# Substitutions at the interface between a nanobody and an archaeal PRC-barrel protein

The surface covered by the nanobody consisted of nonpolar side chains on several strands and a short helix, bordered by loops bearing acidic residues. It belonged to the target, a PRC-barrel domain-containing protein from a Thermoprotei archaeon. All structures and binding outcomes described here were computed, and none was measured.

Target sequence: MSRKISDKEIIGKQVIDTSGKVVGVVESIVITEKAAQGVELVIKKIVKIGPRTKETKINIPFSYVLQVGDVILLNRSVD

Starting nanobody: QVQLVESGGGLVQAGGSLRLSCAASGSIASALLAGWYRQAPGKQRELVAAILIGGIIVYADSVKGRFTLSRDNAKNTVYLQMNSLKPEDTAVYYCNVLLRRMYWGQGTQVTVSS

This is the structural model for those sequences.
Amino acid sequence: MSRKISDKEIIGKQVIDTSGKVVGVVESIVITEKAAQGVELVIKKIVKIGPRTKETKINIPFSYVLQVGDVILLNRSVD
Amino acid sequence: QVQLVESGGGLVQAGGSLRLSCAASGSIASALLAGWYRQAPGKQRELVAAILIGGIIVYADSVKGRFTLSRDNAKNTVYLQMNSLKPEDTAVYYCNVLLRRMYWGQGTQVTVSS
Repeated sequence: MSRKISDKEIIGKQVIDTSGKVVGVVESIVITEKAAQGVELVIKKIVKIGPRTKETKINIPFSYVLQVGDVILLNRSVD
Repeated sequence: QVQLVESGGGLVQAGGSLRLSCAASGSIASALLAGWYRQAPGKQRELVAAILIGGIIVYADSVKGRFTLSRDNAKNTVYLQMNSLKPEDTAVYYCNVLLRRMYWGQGTQVTVSS
């Protein structure tokens, strides 16, 4: 069972990986008892499909976080 | 800049106990996350236990009921009490703390023999 938590130091910040790519914006932090990583960031990403846009979500392990400032830097590249 | 120093690892027989300590060189009172991960040879690093924002404590299913995470902010130290140890708990254990930056210790080896 997953639980969501809200934290103003993290929610809403852009996430940038080691390649300089903007992965997306943090929507939430989830705690999943059954997942090996246990604590994840849910990242909202806007993807353009022709003239339309679509929201997608990806989960990033919290252990990938390198630094939290105005943006969140990751310690590896994320596809 | 914060340094994390783990201690308390070693060799122990199955069923035994160890207490890991992670001493921080600076305050951890405002940490967004403080906890322990482990990595066995050839495997990915996995969560063992963490204290999150608001005091929420998360344990991996494989250690629930056997391991207890605690934090002493006055001593800037995070502890992992490990009871009823099993050979599958053998790994390098890493302390981590997220302040503005994620800090990791160098790791301490825990080896559980049958």

Numbering is sequential along each chain, without an antibody scheme, and residues belong to the binder unless identified as the target's. In the starting model, CDR1 placed L32 against target E9 and I10, and L33 against target F62. CDR2 covered target D7, I31 and V39, CDR3 ran alongside target L66 to V68, and the framework reached target A36, Q37 and S63. Each design was compared with the template, meaning the best design up to that point.

## 1. A29->S + L52->F + M102->S

Introducing A29->S + L52->F + M102->S brought a decline in predicted binding. A29 had made no steady contact, whereas L52 had rested on target I31 and V39, and M102 on target V65 and L66. The variant could not be placed reliably on the target. Crowding by phenylalanine or the loss of nonpolar surface at 102 may have been responsible, but the effects could not be separated.

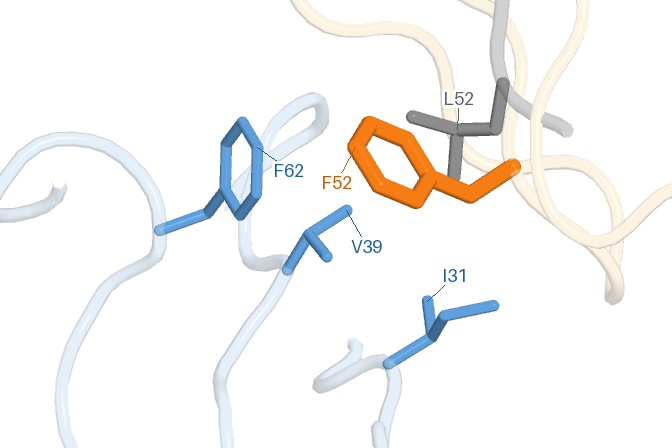
L52->F near target I31, V39 and F62, with the old side chain in gray, the new one in orange and target residues in blue. Here and below, any dashes link polar atoms that lie close in one sampled model; some don't hold up in repeat predictions, and the text doesn't count them.

## 2. M102->I

Checked in silico, M102->I appeared to weaken binding. In CDR3, M102 had combined packing on target V65 and L66 with a backbone hydrogen bond to the latter. Isoleucine yielded no dependable pose. Although equally nonpolar, it branches close to the backbone and may have fitted less well than flexible methionine.

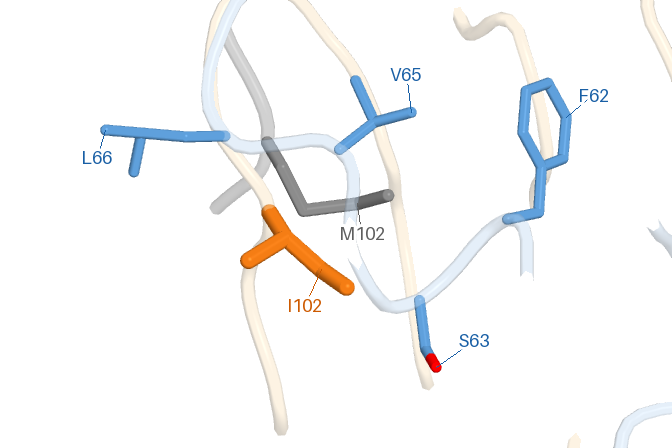
M102->I beside target F62, S63, V65 and L66.

## 3. L32->I

The finding for L32->I was that predicted binding held steady. Isoleucine preserved the CDR1 contacts with target E9 and I10 and also reached target V68, without evident benefit. A nonpolar side chain of the same size thus seemed acceptable, and the starting nanobody remained the template.

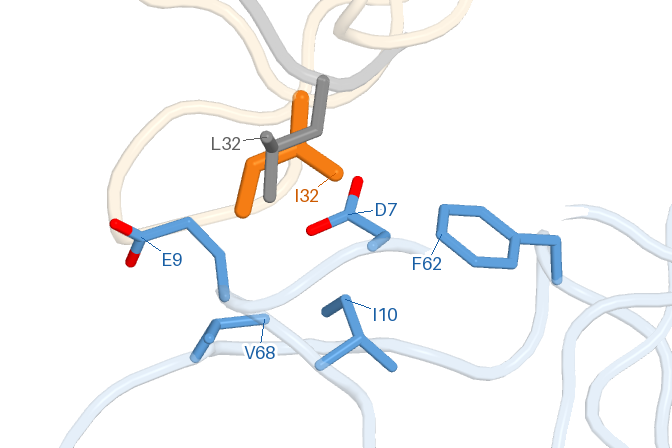
L32->I among target D7, E9, I10, F62 and V68.

## 4. L33->F

Modelled engagement of the target by the L33->F variant intensified. Leucine at this CDR1 position had touched only target F62, while phenylalanine reached target V39 as well. The larger ring probably filled the space between these nonpolar residues and offered the target's phenylalanine an aromatic partner. This design became the template.

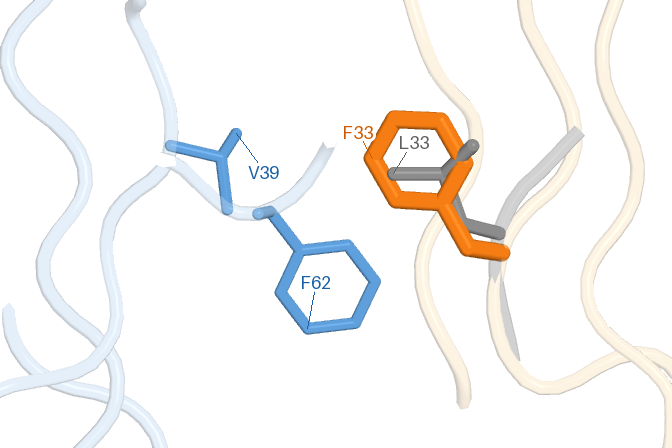
L33->F beside target V39 and F62.

## 5. I53->L

The I53->L form was predicted to grip the target less tightly. I53 in CDR2 had packed against target D7, which leucine only grazed, and the backbone hydrogen bond between R45 and target Q37 also disappeared. Since the side chains are isomers, the difference presumably lay in shape. I53 was retained.

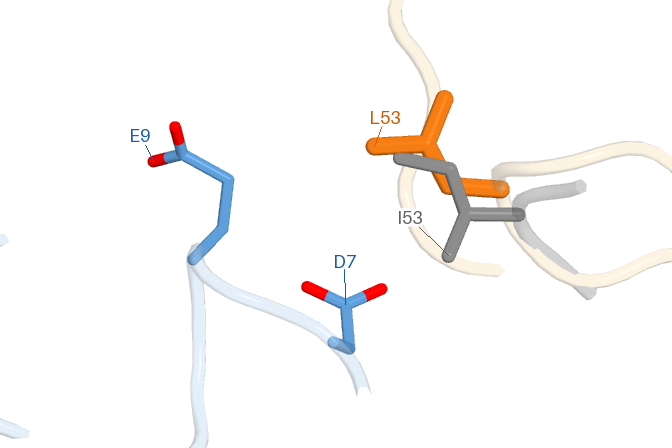
I53->L near target D7 and E9.

## 6. I57->T

Introducing I57->T brought an improvement in predicted binding. I57 in CDR2 had lacked a steady partner, and threonine merely brushed target R3, while neighbouring V58 recovered its packing on target V39. A smaller, polar residue may have let this segment settle against the target, although the direct contact explained little. The new template carried F33 and T57.

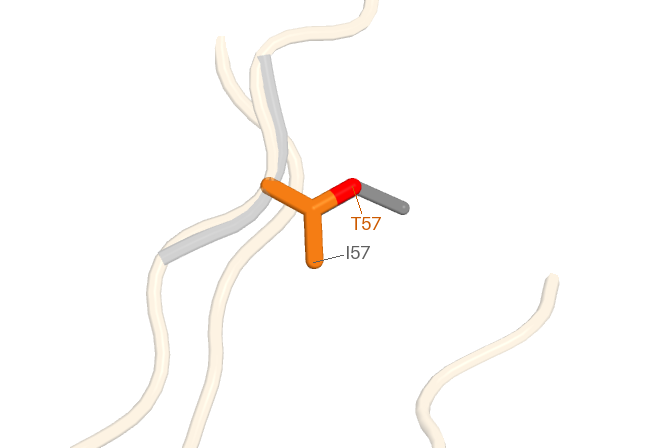
I57->T, with no target residue near enough to be drawn.

## 7. L32->A

Checked in silico, L32->A appeared to weaken binding greatly. The nanobody adopted a different pose, in which alanine lay in marginal contact with target D70 and V71 rather than on target E9 and I10. A methyl group was probably too small to hold CDR1 at its original site.

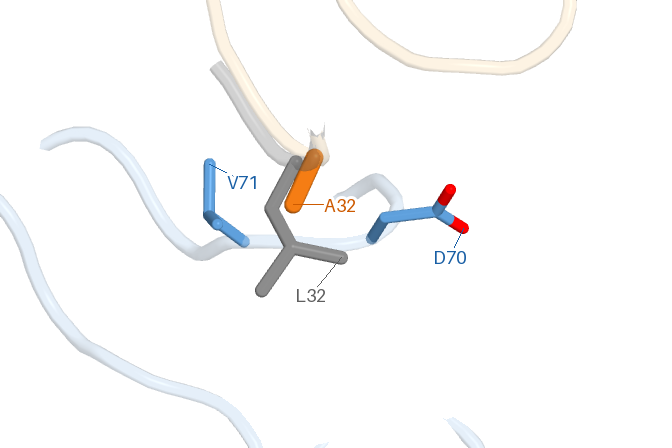
L32->A near target D70 and V71, with the old binder laid onto the new pose.

## 8. A34->L

For A34->L, the computed result was that binding held steady. Neither alanine nor leucine at this CDR1 position maintained contact with the target, which was consistent with the extra bulk having little effect on the interface. The template kept A34.

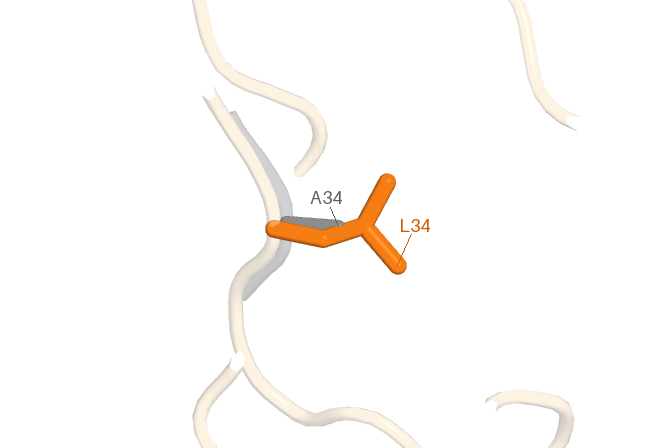
A34->L, with no target residue near enough to be drawn.

## 9. I56->L + L98->F + R101->S

Predicted engagement by the I56->L + L98->F + R101->S variant waned sharply. In the template, I56 lay on target I5, L98 sat among target F62, V65 and V68, and R101 skimmed target L66 and Q67. No reliable pose emerged for the variant. Phenylalanine may have overfilled the nonpolar site around L98, but the other substitutions could also have contributed.

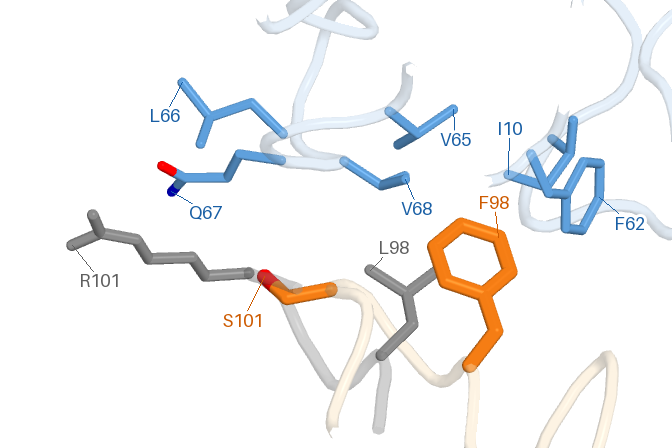
L98->F + R101->S near target I10, F62, V65, L66, Q67 and V68.

## 10. L32->V + F33->L + I53->R

The L32->V + F33->L + I53->R form was predicted to grip the target about as tightly as the template. Its pose, however, was different. V32 lay on target D70 and V71 instead of E9 and I10, and L33 on target V71 and L73 instead of V39 and F62. Position 53 left target D7, and its arginine formed a salt bridge with target D70. This charge pairing may have helped offset the lost contacts, so the result said little about tolerance in the original pose. The template was unchanged.

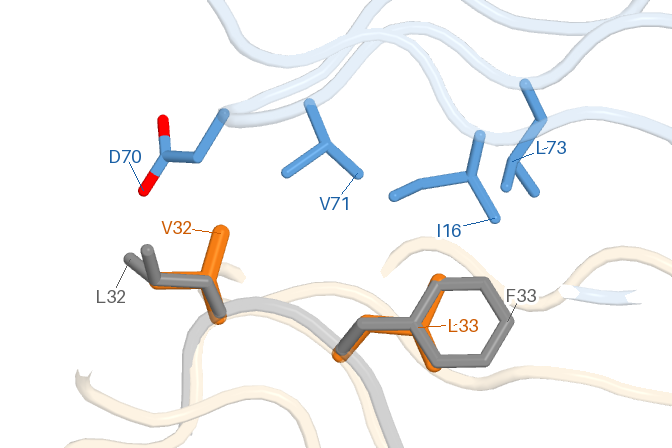
L32->V + F33->L near target I16, D70, V71 and L73, with the old binder laid onto the new pose.

## 11. S30->N + A34->L + V58->A

Introducing S30->N + A34->L + V58->A improved predicted binding. Positions 30 and 34 had no steady target contact before or after. A58 kept valine's contact with target I31 but gave up target V39, while L52 shifted from target I31 to V39. Backbone hydrogen bonds appeared between T57 and target R3 and between Y59 and target E33.

The smaller residue at 58 may have allowed the CDR2 backbone to approach more closely. A34->L had been neutral alone, but V58->A was not isolated and could not be given sole credit. All three substitutions entered the template.

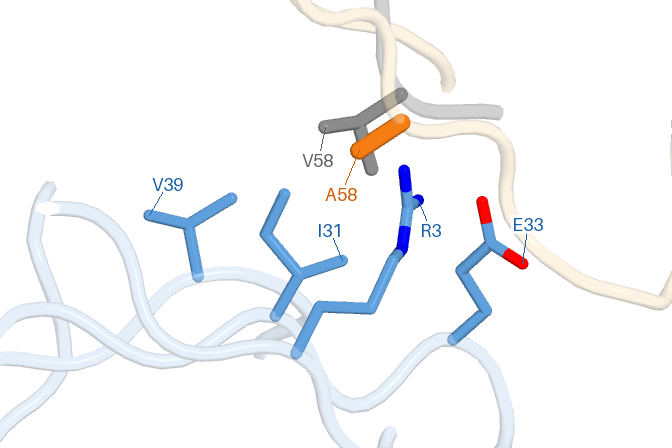
V58->A among target R3, I31, E33 and V39.

## 12. F33->V

Checked in silico, F33->V appeared to make a much poorer binder. Valine still touched target F62 but fell short of target V39. L52 regained target I31, and Y59 lost its hydrogen bond to target E33. Together with the earlier comparison to leucine, this suggested that position 33 needed enough reach to span the nonpolar patch.

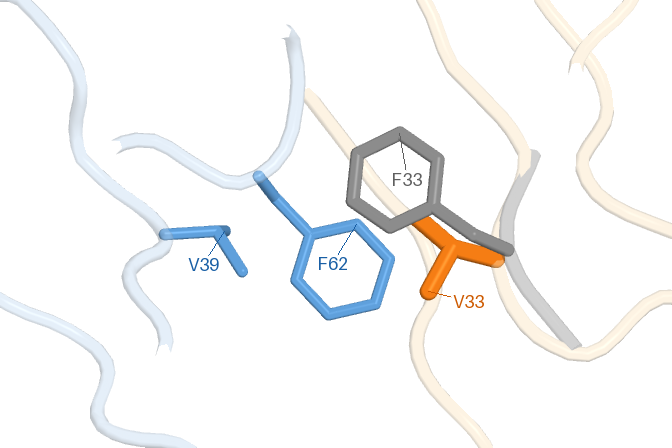
F33->V beside target V39 and F62.

## 13. L52->Y + I56->Y + R101->Q

The finding for L52->Y + I56->Y + R101->Q was that predicted binding deteriorated markedly. L52 had contacted target I5 and V39, I56 had also rested on target I5, and R101 had by now formed a hydrogen bond with target Q67. The variant had no trustworthy placement. Bulky tyrosines may have crowded the CDR2 interface, though a cost from replacing arginine could not be excluded.

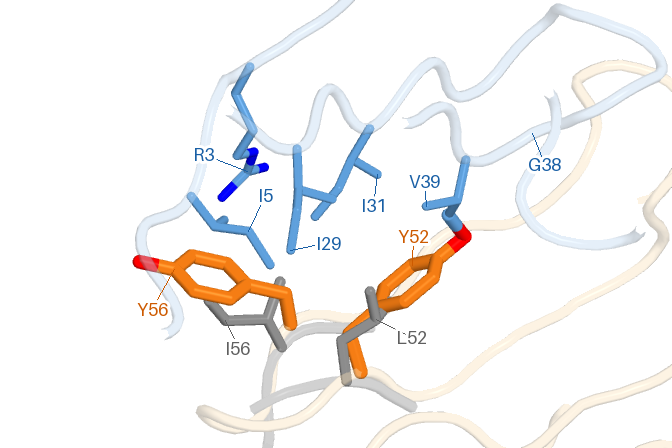
L52->Y + I56->Y near target R3, I5, I29, I31, G38 and V39.

## 14. L32->V

Modelled engagement by the L32->V variant fell steeply. Valine retained target I10 but lost target E9. As with F33->V, L52 returned to target I31 and the bond between Y59 and target E33 disappeared. Shortening a CDR1 side chain therefore seemed to disturb CDR2 as well. Because the similarly branched isoleucine had been tolerated on an earlier template, size was a likelier cause than branching.

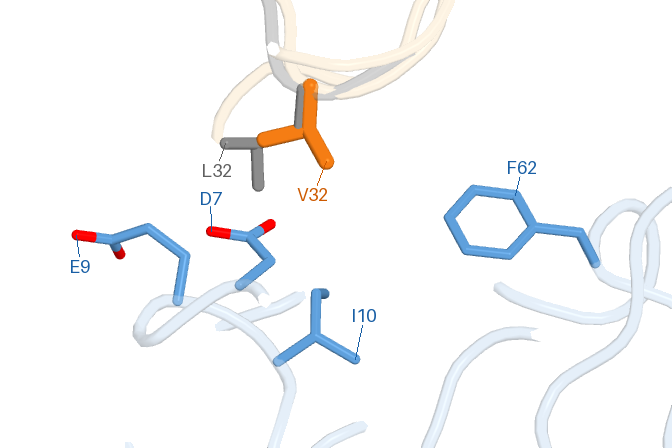
L32->V among target D7, E9, I10 and F62.

## 15. L32->F + F33->Y + L98->G

The L32->F + F33->Y + L98->G form was predicted to grip the target far less tightly. The original residues had together covered target E9, I10, V39, F62, V65 and V68, and no convincing pose was found without them. Added bulk at 32, a hydroxyl on a nonpolar patch at 33 and the missing side chain at 98 were all plausible causes.

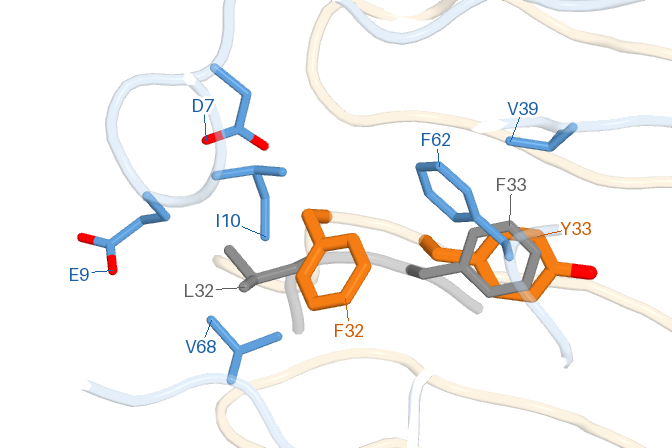
L32->F + F33->Y near target D7, E9, I10, V39, F62 and V68.

## 16. L52->T + Y59->S + L98->F

Introducing L52->T + Y59->S + L98->F brought a large decline in predicted binding. The complex could not be modelled with confidence. Threonine offered less nonpolar surface to target I5 and V39, and serine might have loosened the backbone bonded to target E33. L98->F, facing target F62, V65 and V68, again accompanied a large loss, but it was never examined alone.

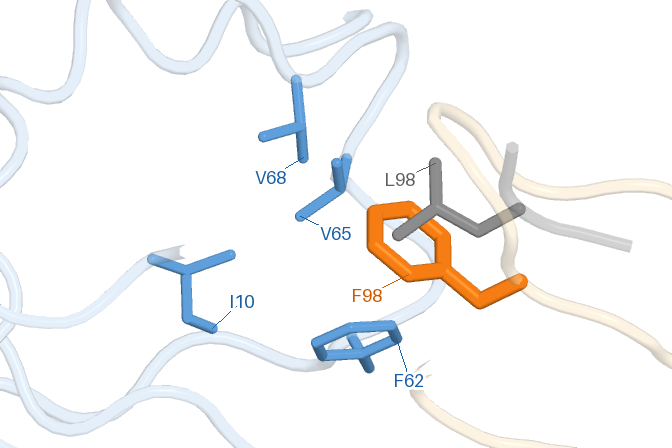
L98->F among target I10, F62, V65 and V68.

## 17. L32->E

Checked in silico, L32->E appeared to impair binding severely. Leucine had rested on target E9 and I10, whereas the glutamate variant had no reliable pose. A carboxylate here would probably have been repelled by target D7 and E9 and made a poor partner for nonpolar target I10.

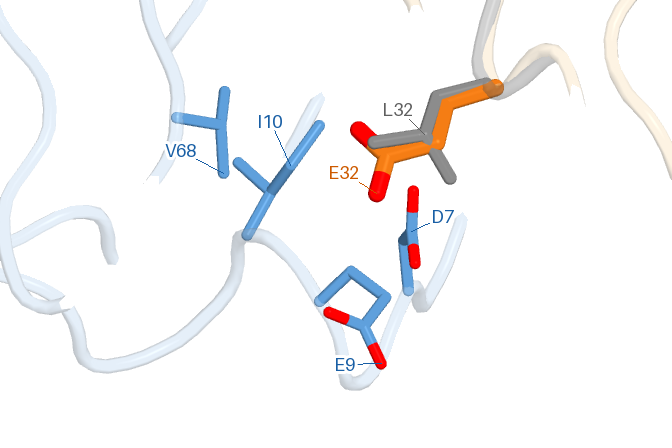
L32->E near target D7, E9, I10 and V68, with the variant laid onto the earlier design's pose.

## The resulting design and the preferences of the target

Design 11 was the best overall, carrying S30->N + L33->F + A34->L + I57->T + V58->A. It was predicted to bind far better than the starting nanobody, although confidence in its modelled interface was moderate.

Final nanobody: QVQLVESGGGLVQAGGSLRLSCAASGSIANALFLGWYRQAPGKQRELVAAILIGGITAYADSVKGRFTLSRDNAKNTVYLQMNSLKPEDTAVYYCNVLLRRMYWGQGTQVTVSS

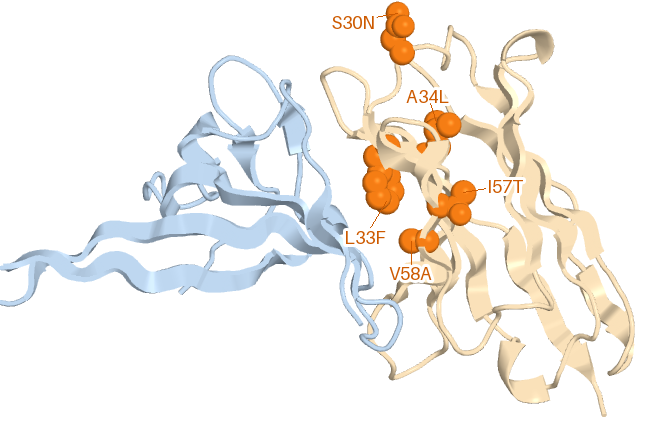
The final complex, with the target in pale blue, the binder in pale orange and side chains that differ from the start as orange spheres.

The predictions favored closely fitted nonpolar side chains at the centre of the interface. These were leucine or isoleucine at 32 against target E9 and I10, phenylalanine at 33 across target V39 and F62, isoleucine at 53 beside target D7, and methionine at 102 over target V65 and L66. They also supported retaining L52, I56 and L98, though these were changed only in combinations. The smaller T57 and A58 accompanied backbone hydrogen bonding from CDR2 to target R3 and E33, complementing that from CDR3 to target L66 and V68 and from the framework to target A36 and Q37.

In this pose, the predictions argued against shortening 32 or 33, placing a negative charge at 32 and, less certainly, introducing aromatic rings at 52, 56 or 98. Even conservative exchanges at 53 and 102 lowered predicted binding, suggesting that this surface required a matching shape as well as nonpolar character.